# Reshaping a nanobody against a Verrucomicrobiales toxin

The starting design is a nanobody that sits against the helices and N-terminal strand of its target, a toxin from Verrucomicrobiales. Every structure and outcome here comes from computation, not measurement.

Target: MTFRLSHAALEDLQSIDDYTVQTWDAEQADRYLAMIWATFERIAKHPTRWRIRADLHQDCRICFSGRHAILYRLQDGAIEIARVLHDAMDFPVHASDLFQGHE

Starting design: QVQLVETGGGLVQAGGSLRLSCAASGRPLSDFSIAWFRQAPGTEREFVALILLYEPTFYADSVKGRFVISRDNDKNMAYLQMNSLKSEDTAIYYCGAVDSDGGLDVSKRGGADYWGQGTQVTVSS

This is the structural model for those sequences.
Amino acid sequence: MTFRLSHAALEDLQSIDDYTVQTWDAEQADRYLAMIWATFERIAKHPTRWRIRADLHQDCRICFSGRHAILYRLQDGAIEIARVLHDAMDFPVHASDLFQGHE
Amino acid sequence: QVQLVETGGGLVQAGGSLRLSCAASGRPLSDFSIAWFRQAPGTEREFVALILLYEPTFYADSVKGRFVISRDNDKNMAYLQMNSLKSEDTAIYYCGAVDSDGGLDVSKRGGADYWGQGTQVTVSS
């Protein structure tokens, strides 16, 4: 199965890189982002393996990678990665518009 | 609108190197994340590499360590350096741009907002 990264998820990845480079270094940021990317591929292989978070959106699932939560859904035979949020964030506050304007 | 044109394809022997270029016109390439995809005859289009607006790069497992994506926003160009080429790398290579309001589909359905016409890479044994 394949996956799509939303605009917001792409921005989230950029922000994670910016923070991790500033806090640690570019090499550690590369490794951390590569781990998140590998998790996207795992989600695509096992799309229904992870828990549903219907409180965020009726189709939303959540998968953790390092210190980040990957919010996604399975729809029409494809995976949509909506957000990549730090696990300390209040998800209802930071993910209030999941899957709106998809495509 | 941005127009993308890939160049640099050709015939190369296994173990060789080739550098693909993606020239943008109409809009600054700095507005976009840039992806390379490839498609061999009889196969589905395959994600190769992604470079975000500034630094982060991502690669398909099949090319990691051999290919390097880069960009030069001042020249409005993106590049794919391909080293240690294998016959399995034979494909048409496409450059794609993801607008600030778009998404990237890492799949066969063409995952970027804008695409070039493609350039053929053929790796002979």
């Amino acid at each position: 199965m394949t996956f799509r990264l939303s605009h917001a998820a792409l921005e989230d990845l950029q922000s994670i890189d910016d923070y991790t480079v500033q806090t640690w270094d570019a090499e550690q940021a590369d490794r951390y982002l590569a781990m998140i990317w590998a998790t996207f591929e795992r989600i695509a292989k096992h799309p229904t393996r992870w828990r549903i978070r219907a409180d965020l959106h009726q189709d939303c699932r959540i998968c953790f990678s390092g210190r980040h939560a990957i919010l996604y859904r399975l729809q029409d035979g494809a995976i949509e990665i909506a957000r990549v949020l730090h696990d300390a964030m209040d998800f209802p506050v930071h993910a209030s518009d999941l899957f709106q304007g998809h495509e | 609108q941005v127009q993308l044109v890939e160049t640099g394809g050709g015939l190369v022997q296994a173990g060789g190197s080739l550098r693909l270029s993606c020239a943008a016109s109409g809009r600054p390439l700095s507005d976009f994340s840039i992806a390379w995809f490839r498609q061999a005859p009889g196969t589905e289009r395959e994600f190769v590499a992604l470079i975000l607006l500034y630094e982060p790069t991502f690669y398909a497992d099949s090319v990691k360590g051999r290919f390097v994506i880069s960009r030069d926003n001042d020249k409005n160009m993106a590049y794919l350096q391909m080293n240690s080429l294998k016959s399995e790398d034979t494909a048409i290579y496409y450059c794609g741009a993801v607008d600030s309001d778009g998404g990237l589909d890492v799949s066969k359905r063409g995952g970027a907002d804008y695409w070039g016409q493609g350039t053929q890479v053929t790796v002979s044994s």

Numbering runs sequentially along each chain, without an antibody scheme. The binder's CDR2 loop lies across target L13, Q14, D17 and L33, while its CDR3 loop pairs with the strand through backbone hydrogen bonds to target F3 and L5. Binder F47, L50, F58 and V106 gather around target W37.

Each candidate makes substitutions in the template, the best binder design so far.

## 1. D101N

Problem: Assuming the D101N variant were built, would it be expected to bind better than the template?

Solution: Probably not; they are predicted to be even. Aspartate and asparagine both merely graze target H7, so the charge seems to matter little. The template stays.

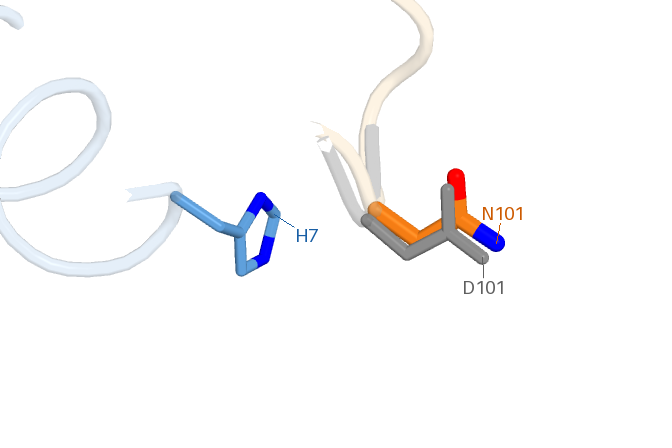
D101N, with the old side chain in gray, the new one in orange and target H7 in blue. Only one of the repeated predictions is pictured each time, with dashes for its possible hydrogen bonds; the text goes by what most predictions agree on, which may be fewer bonds.

## 2. P56N and L104V

Problem: What is the predicted effect of P56N with L104V on binding?

Solution: Negative, and strongly so. In the template, P56 rests against target Q14, D17 and L33, and binder L104 pairs its backbone with target L5. The candidate cannot be placed reliably, and neither substitution can be singled out. Both are dropped.

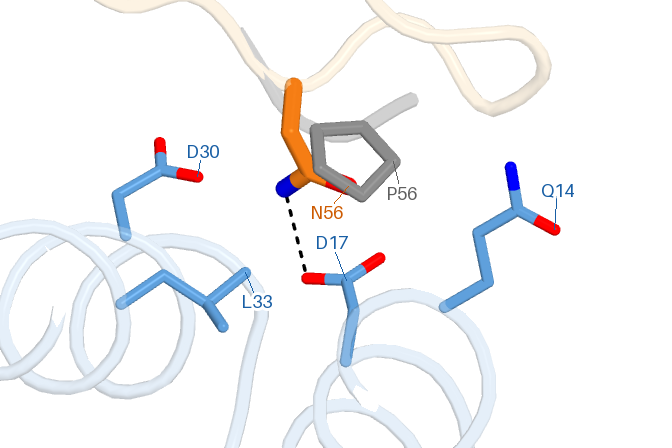
P56N beside target Q14, D17, D30 and L33.

## 3. L104F

Problem: The claim is that L104F gives a better predicted binder than the template. Agree or disagree?

Solution: Agree; it is predicted to bind better. Phenylalanine keeps the backbone bond to target L5 and also reaches target L10. The added hydrophobic contact probably outweighs binder L52 losing its packing against target L13. L104F enters the template.

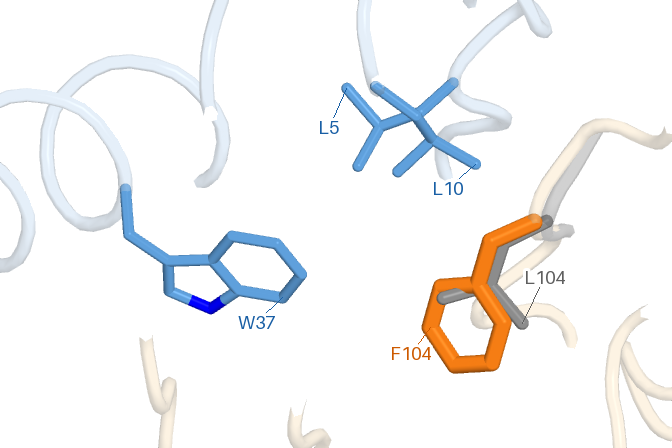
L104F beside target L5, L10 and W37.

## 4. G103Q

Problem: How would you characterise the effect of G103Q on modelled binding?

Solution: Neutral: modelled binding is essentially unaltered. Glycine skims target R4 through H7 and L10, whereas glutamine settles against R4 and S6, apparently to little benefit. The template keeps glycine.

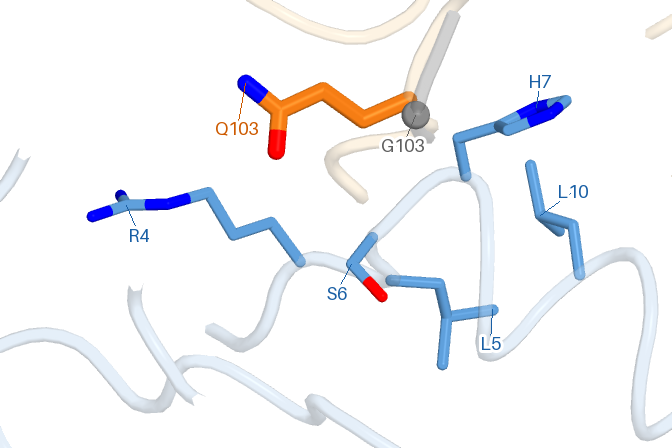
G103Q beside target R4, L5, S6, H7 and L10.

## 5. E55S

Problem: Is the effect of E55S on predicted affinity positive, negative or null?

Solution: Positive. The template's glutamate has no stable partner, while serine hydrogen-bonds to target D17. A small hydroxyl plausibly suits this acidic neighbour better than another negative charge. E55S is carried forward.

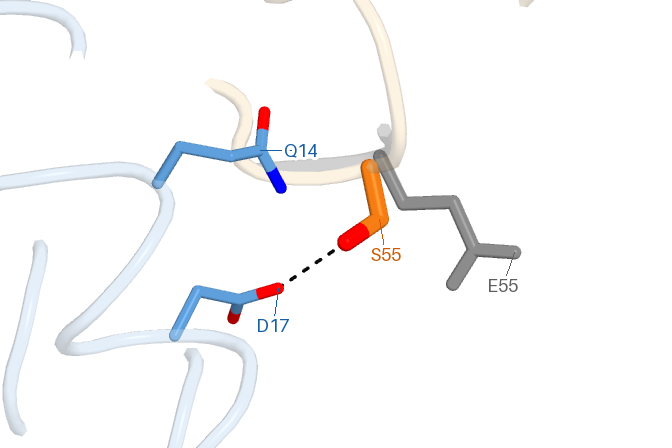
E55S beside target Q14 and D17.

## 6. L52Y and G103H

Problem: If a variant with L52Y and G103H were made, would it lose grip on the target?

Solution: Yes, its grip is predicted to loosen greatly. Template L52 lightly brushes target L10, L13 and Q14, and binder G103 skims L5 through H7 and L10. Bulkier rings may crowd these sites, but no dependable arrangement emerges to show which is responsible. Neither is kept.

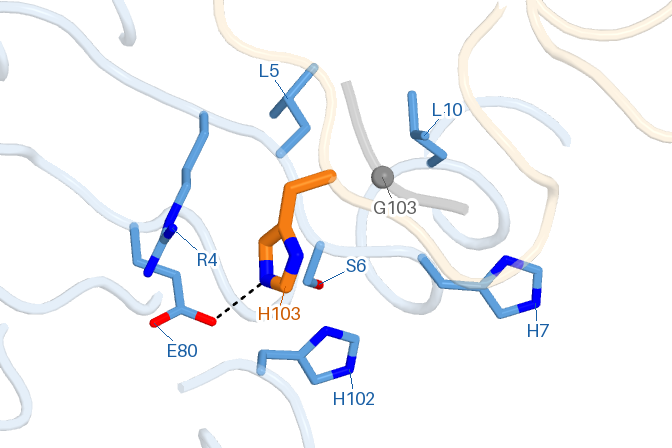
G103H beside target R4, L5, S6, H7 and L10.

## 7. L52W

Problem: Were the L52W variant built, would it beat the template at binding?

Solution: Probably not; it is predicted to fall far short. Leucine only brushes the helix, while tryptophan presses against target H7 and L10. Binder S55 gains a hydrogen bond to target Q14 and binder F58 meets target L13, but binder Y54 loses its backbone bond to Q14 and binder F104 loses its packing against L10. The large ring seems to displace more useful contacts, and leucine stays.

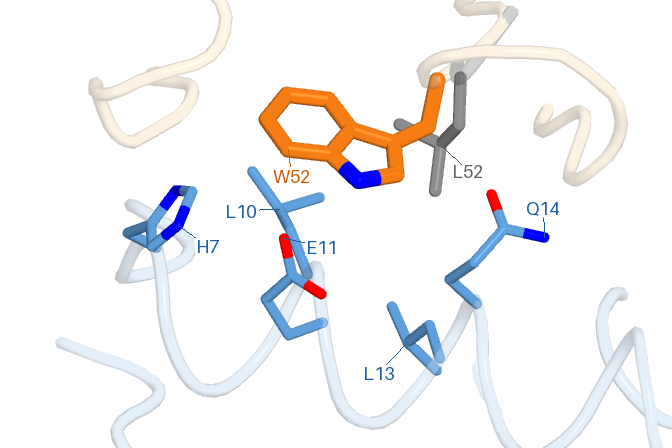
L52W beside target H7, L10, L13 and Q14.

## 8. D101S and F104L

Problem: How do D101S and F104L together affect computed binding?

Solution: Negatively. Serine grazes target H7 as aspartate does, while leucine keeps the backbone bond to target L5 but gives up L10. Since candidate 3 isolates the opposite change at 104, losing the ring is the likelier cause. The template stands.

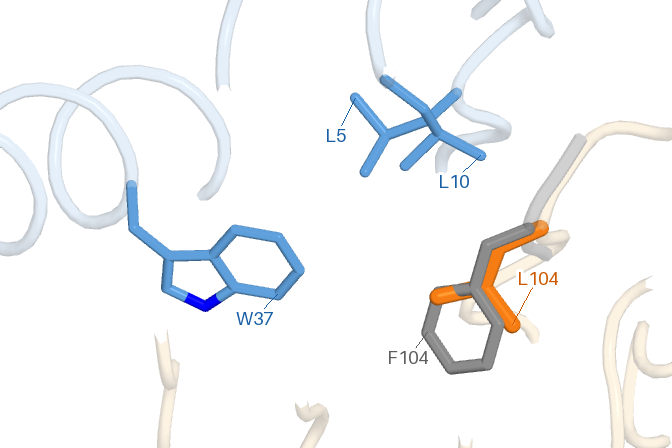
F104L beside target L5, L10 and W37.

## 9. P56R

Problem: Suppose P56R is claimed to improve on the template. Agree or disagree?

Solution: Disagree; it is predicted to bind far worse. Proline lies against target Q14 and D17, whereas the arginine variant finds no trustworthy placement. Arginine could in principle pair with D17, but it may be too long for this spot. It is discarded.

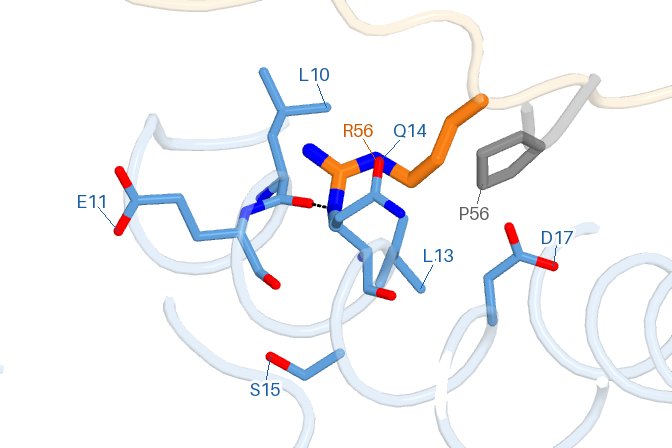
P56R beside target L10, L13, Q14 and D17.

## 10. F104W

Problem: How would you describe the effect of F104W on predicted binding?

Solution: Unfavourable: predicted binding suffers badly. Both residues bond to the backbone of target L5 and touch target L10, so the contacts do not explain the drop. The larger ring may simply fit less well. Phenylalanine stays.

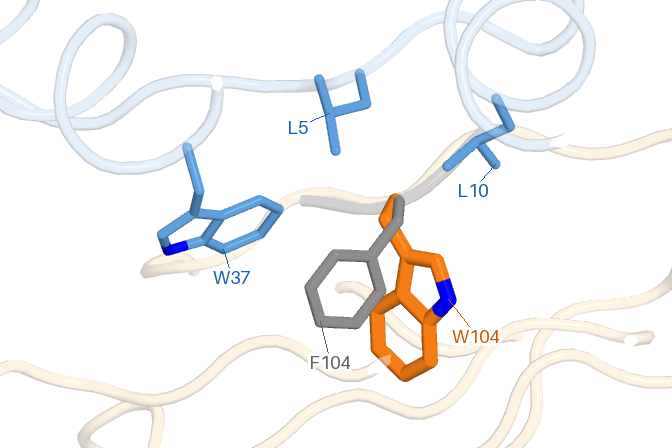
F104W beside target L5, L10 and W37.

## 11. Y54K and G103A

Problem: Is the joint effect of Y54K and G103A on computed affinity positive, negative or null?

Solution: Positive. Lysine keeps the backbone bond to target Q14 and trades tyrosine's packing there for a salt bridge with target D18. Alanine rests on target S6, which glycine only skims. This candidate alone cannot divide the credit, and both substitutions enter the template.

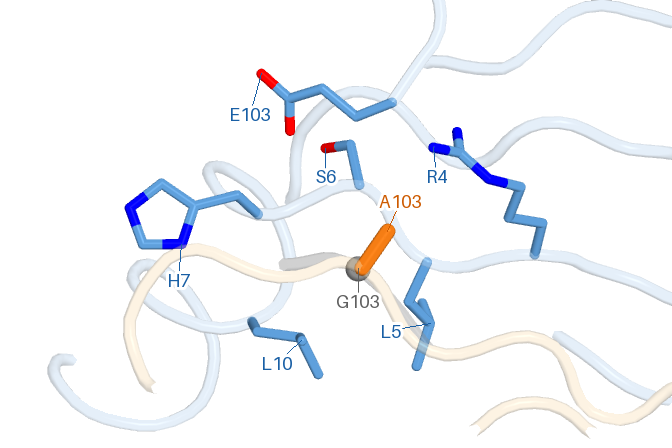
G103A beside target R4, L5, S6, H7 and L10.

## 12. A103G

Problem: If the A103G variant were made, would its hold on the target weaken?

Solution: No, its predicted hold stays about the same. Alanine's contact with target S6 gives way to glancing ones at no clear cost, which points to Y54K as the source of the previous gain. The template retains alanine.

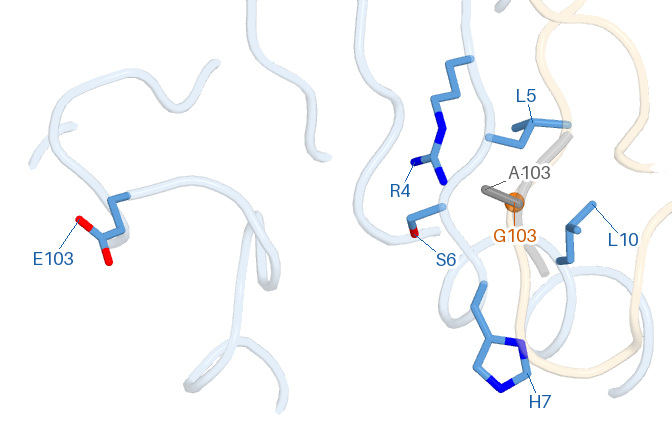
A103G beside target R4, L5, S6, H7 and L10.

## 13. P56G

Problem: Assuming the P56G variant were built, would it outdo the template at binding?

Solution: Most likely yes, by prediction. Proline's packing against target Q14 and D17 is replaced by a backbone hydrogen bond to D17. Binder L52 also gains contact with target L13, and binder F104 with target L5. Glycine has flexibility and an amide hydrogen that proline lacks, which may let the loop settle onto the helix. P56G is carried forward.

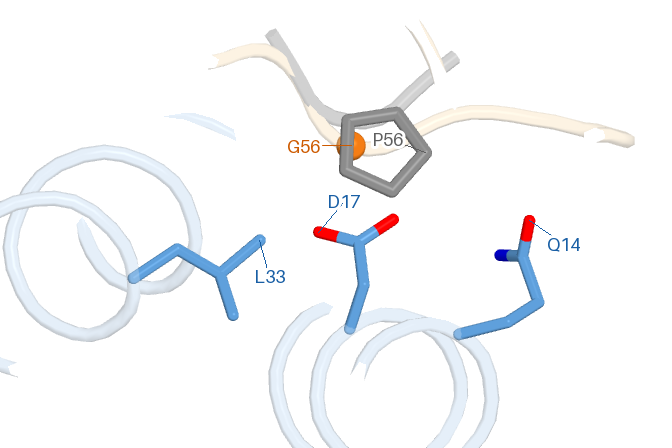
P56G beside target Q14, D17 and L33.

## 14. L53V

Problem: What is the effect of L53V on modelled binding?

Solution: Neutral. Either residue bonds to target Q14 through its backbone, which probably explains why the shorter side chain makes little difference. Leucine stays.

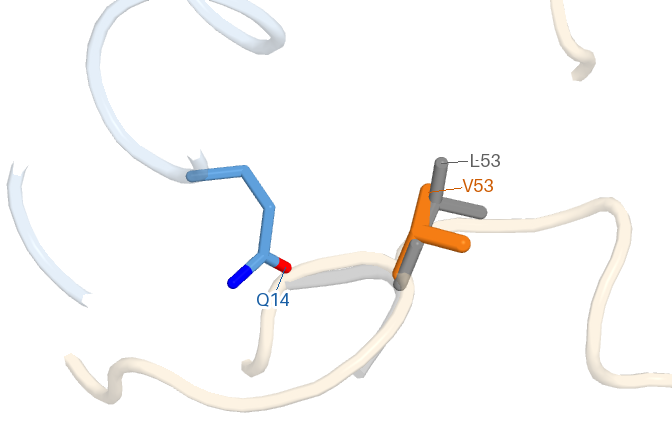
L53V beside target Q14.

## 15. D105W

Problem: The claim is that D105W makes a better predicted binder than the template. Agree or disagree?

Solution: Disagree; predicted binding is far worse. Both residues lie against target R4, so the contacts offer no clear reason. Losing a negative charge near arginine, or adding bulk, might be responsible. Aspartate is retained.

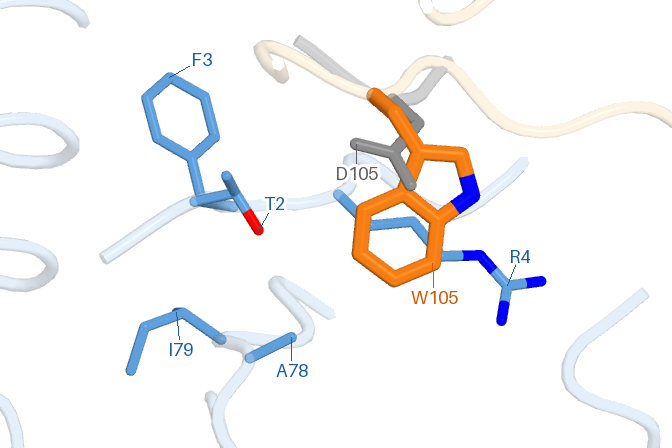
D105W beside target T2, F3 and R4.

## 16. F104Y

Problem: How would you characterise the effect of F104Y on computed binding?

Solution: Unfavourable: computed binding falls sharply. Tyrosine meets target H7, abandoning phenylalanine's backbone bond to L5 and its packing against L5 and L10. The binder shifts: its D99 replaces its S100 in bonding to H7, and its A103 leaves target R4 and S6. The hydroxyl is probably unwelcome in this hydrophobic patch. The template is unchanged.

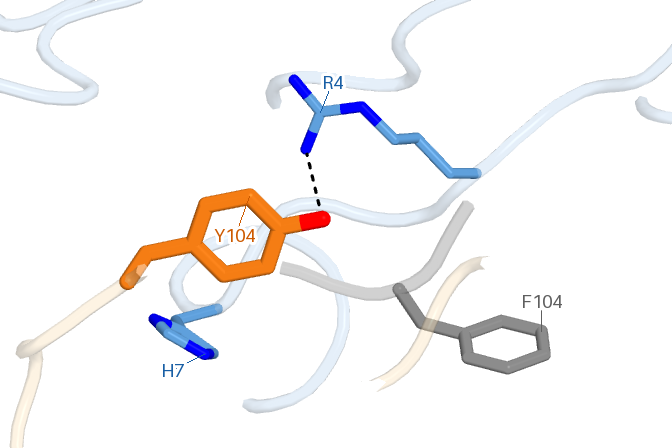
F104Y beside target R4 and H7, with the old binder laid onto the new pose.

## 17. S100Y

Problem: Is the effect of S100Y on expected affinity positive, negative or null?

Solution: Roughly null. The backbone bond to target H7 persists, and the ring gains no contact, suggesting that this side chain contributes little. Serine stays.

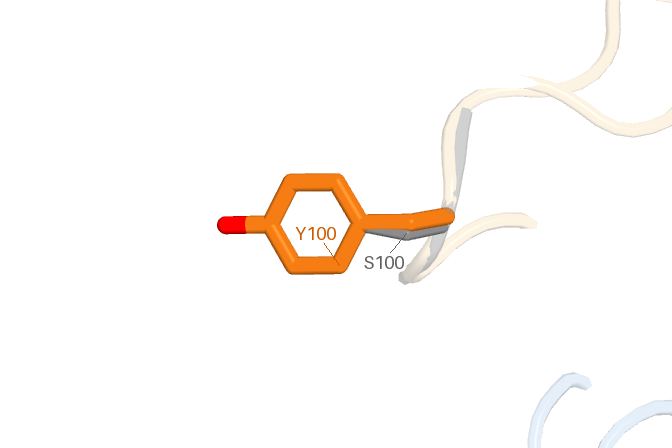
S100Y, with no target residue close enough to be drawn.

## What this target wants

The best design is candidate 13, which carries Y54K, E55S, P56G, G103A and L104F. Its interface is confidently modelled, and it is predicted to bind far better than the starting design.

Final design: QVQLVETGGGLVQAGGSLRLSCAASGRPLSDFSIAWFRQAPGTEREFVALILLKSGTFYADSVKGRFVISRDNDKNMAYLQMNSLKSEDTAIYYCGAVDSDGAFDVSKRGGADYWGQGTQVTVSS

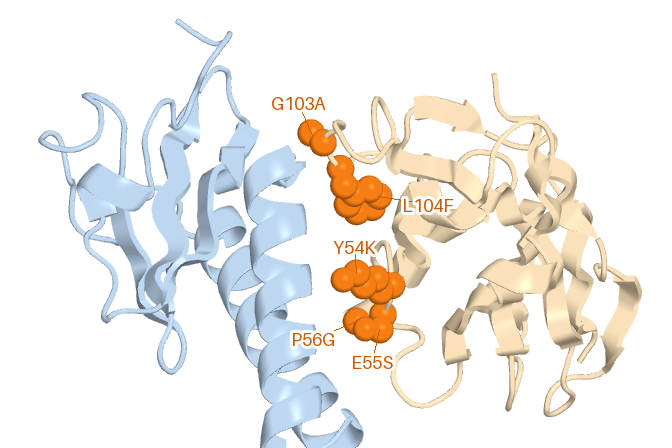
The final complex, with the target pale blue, the binder pale orange and side chains that differ from the start as orange spheres.

In CDR3, the predictions favour backbone pairing from binder 104 and 106 to the target strand, with phenylalanine at 104 covering target L5 and L10. Leucine does less well there, and tryptophan and tyrosine far less.

In CDR2, they favour complementing the helix's polar, acidic face: lysine at 54 for target D18, serine at 55 and glycine at 56 for target D17, and backbone bonds from 53 and 54 to target Q14. The binder's hydrophobic cluster around target W37 persists, as does binder D61 near the like-charged target E41, but no candidate tests either.

The predictions argue against tryptophan at binder 52 or 105 and arginine at 56. They are largely indifferent to the single substitutions tried at 53, 100, 101 and 103, so an extra contact alone is no promise of a better design.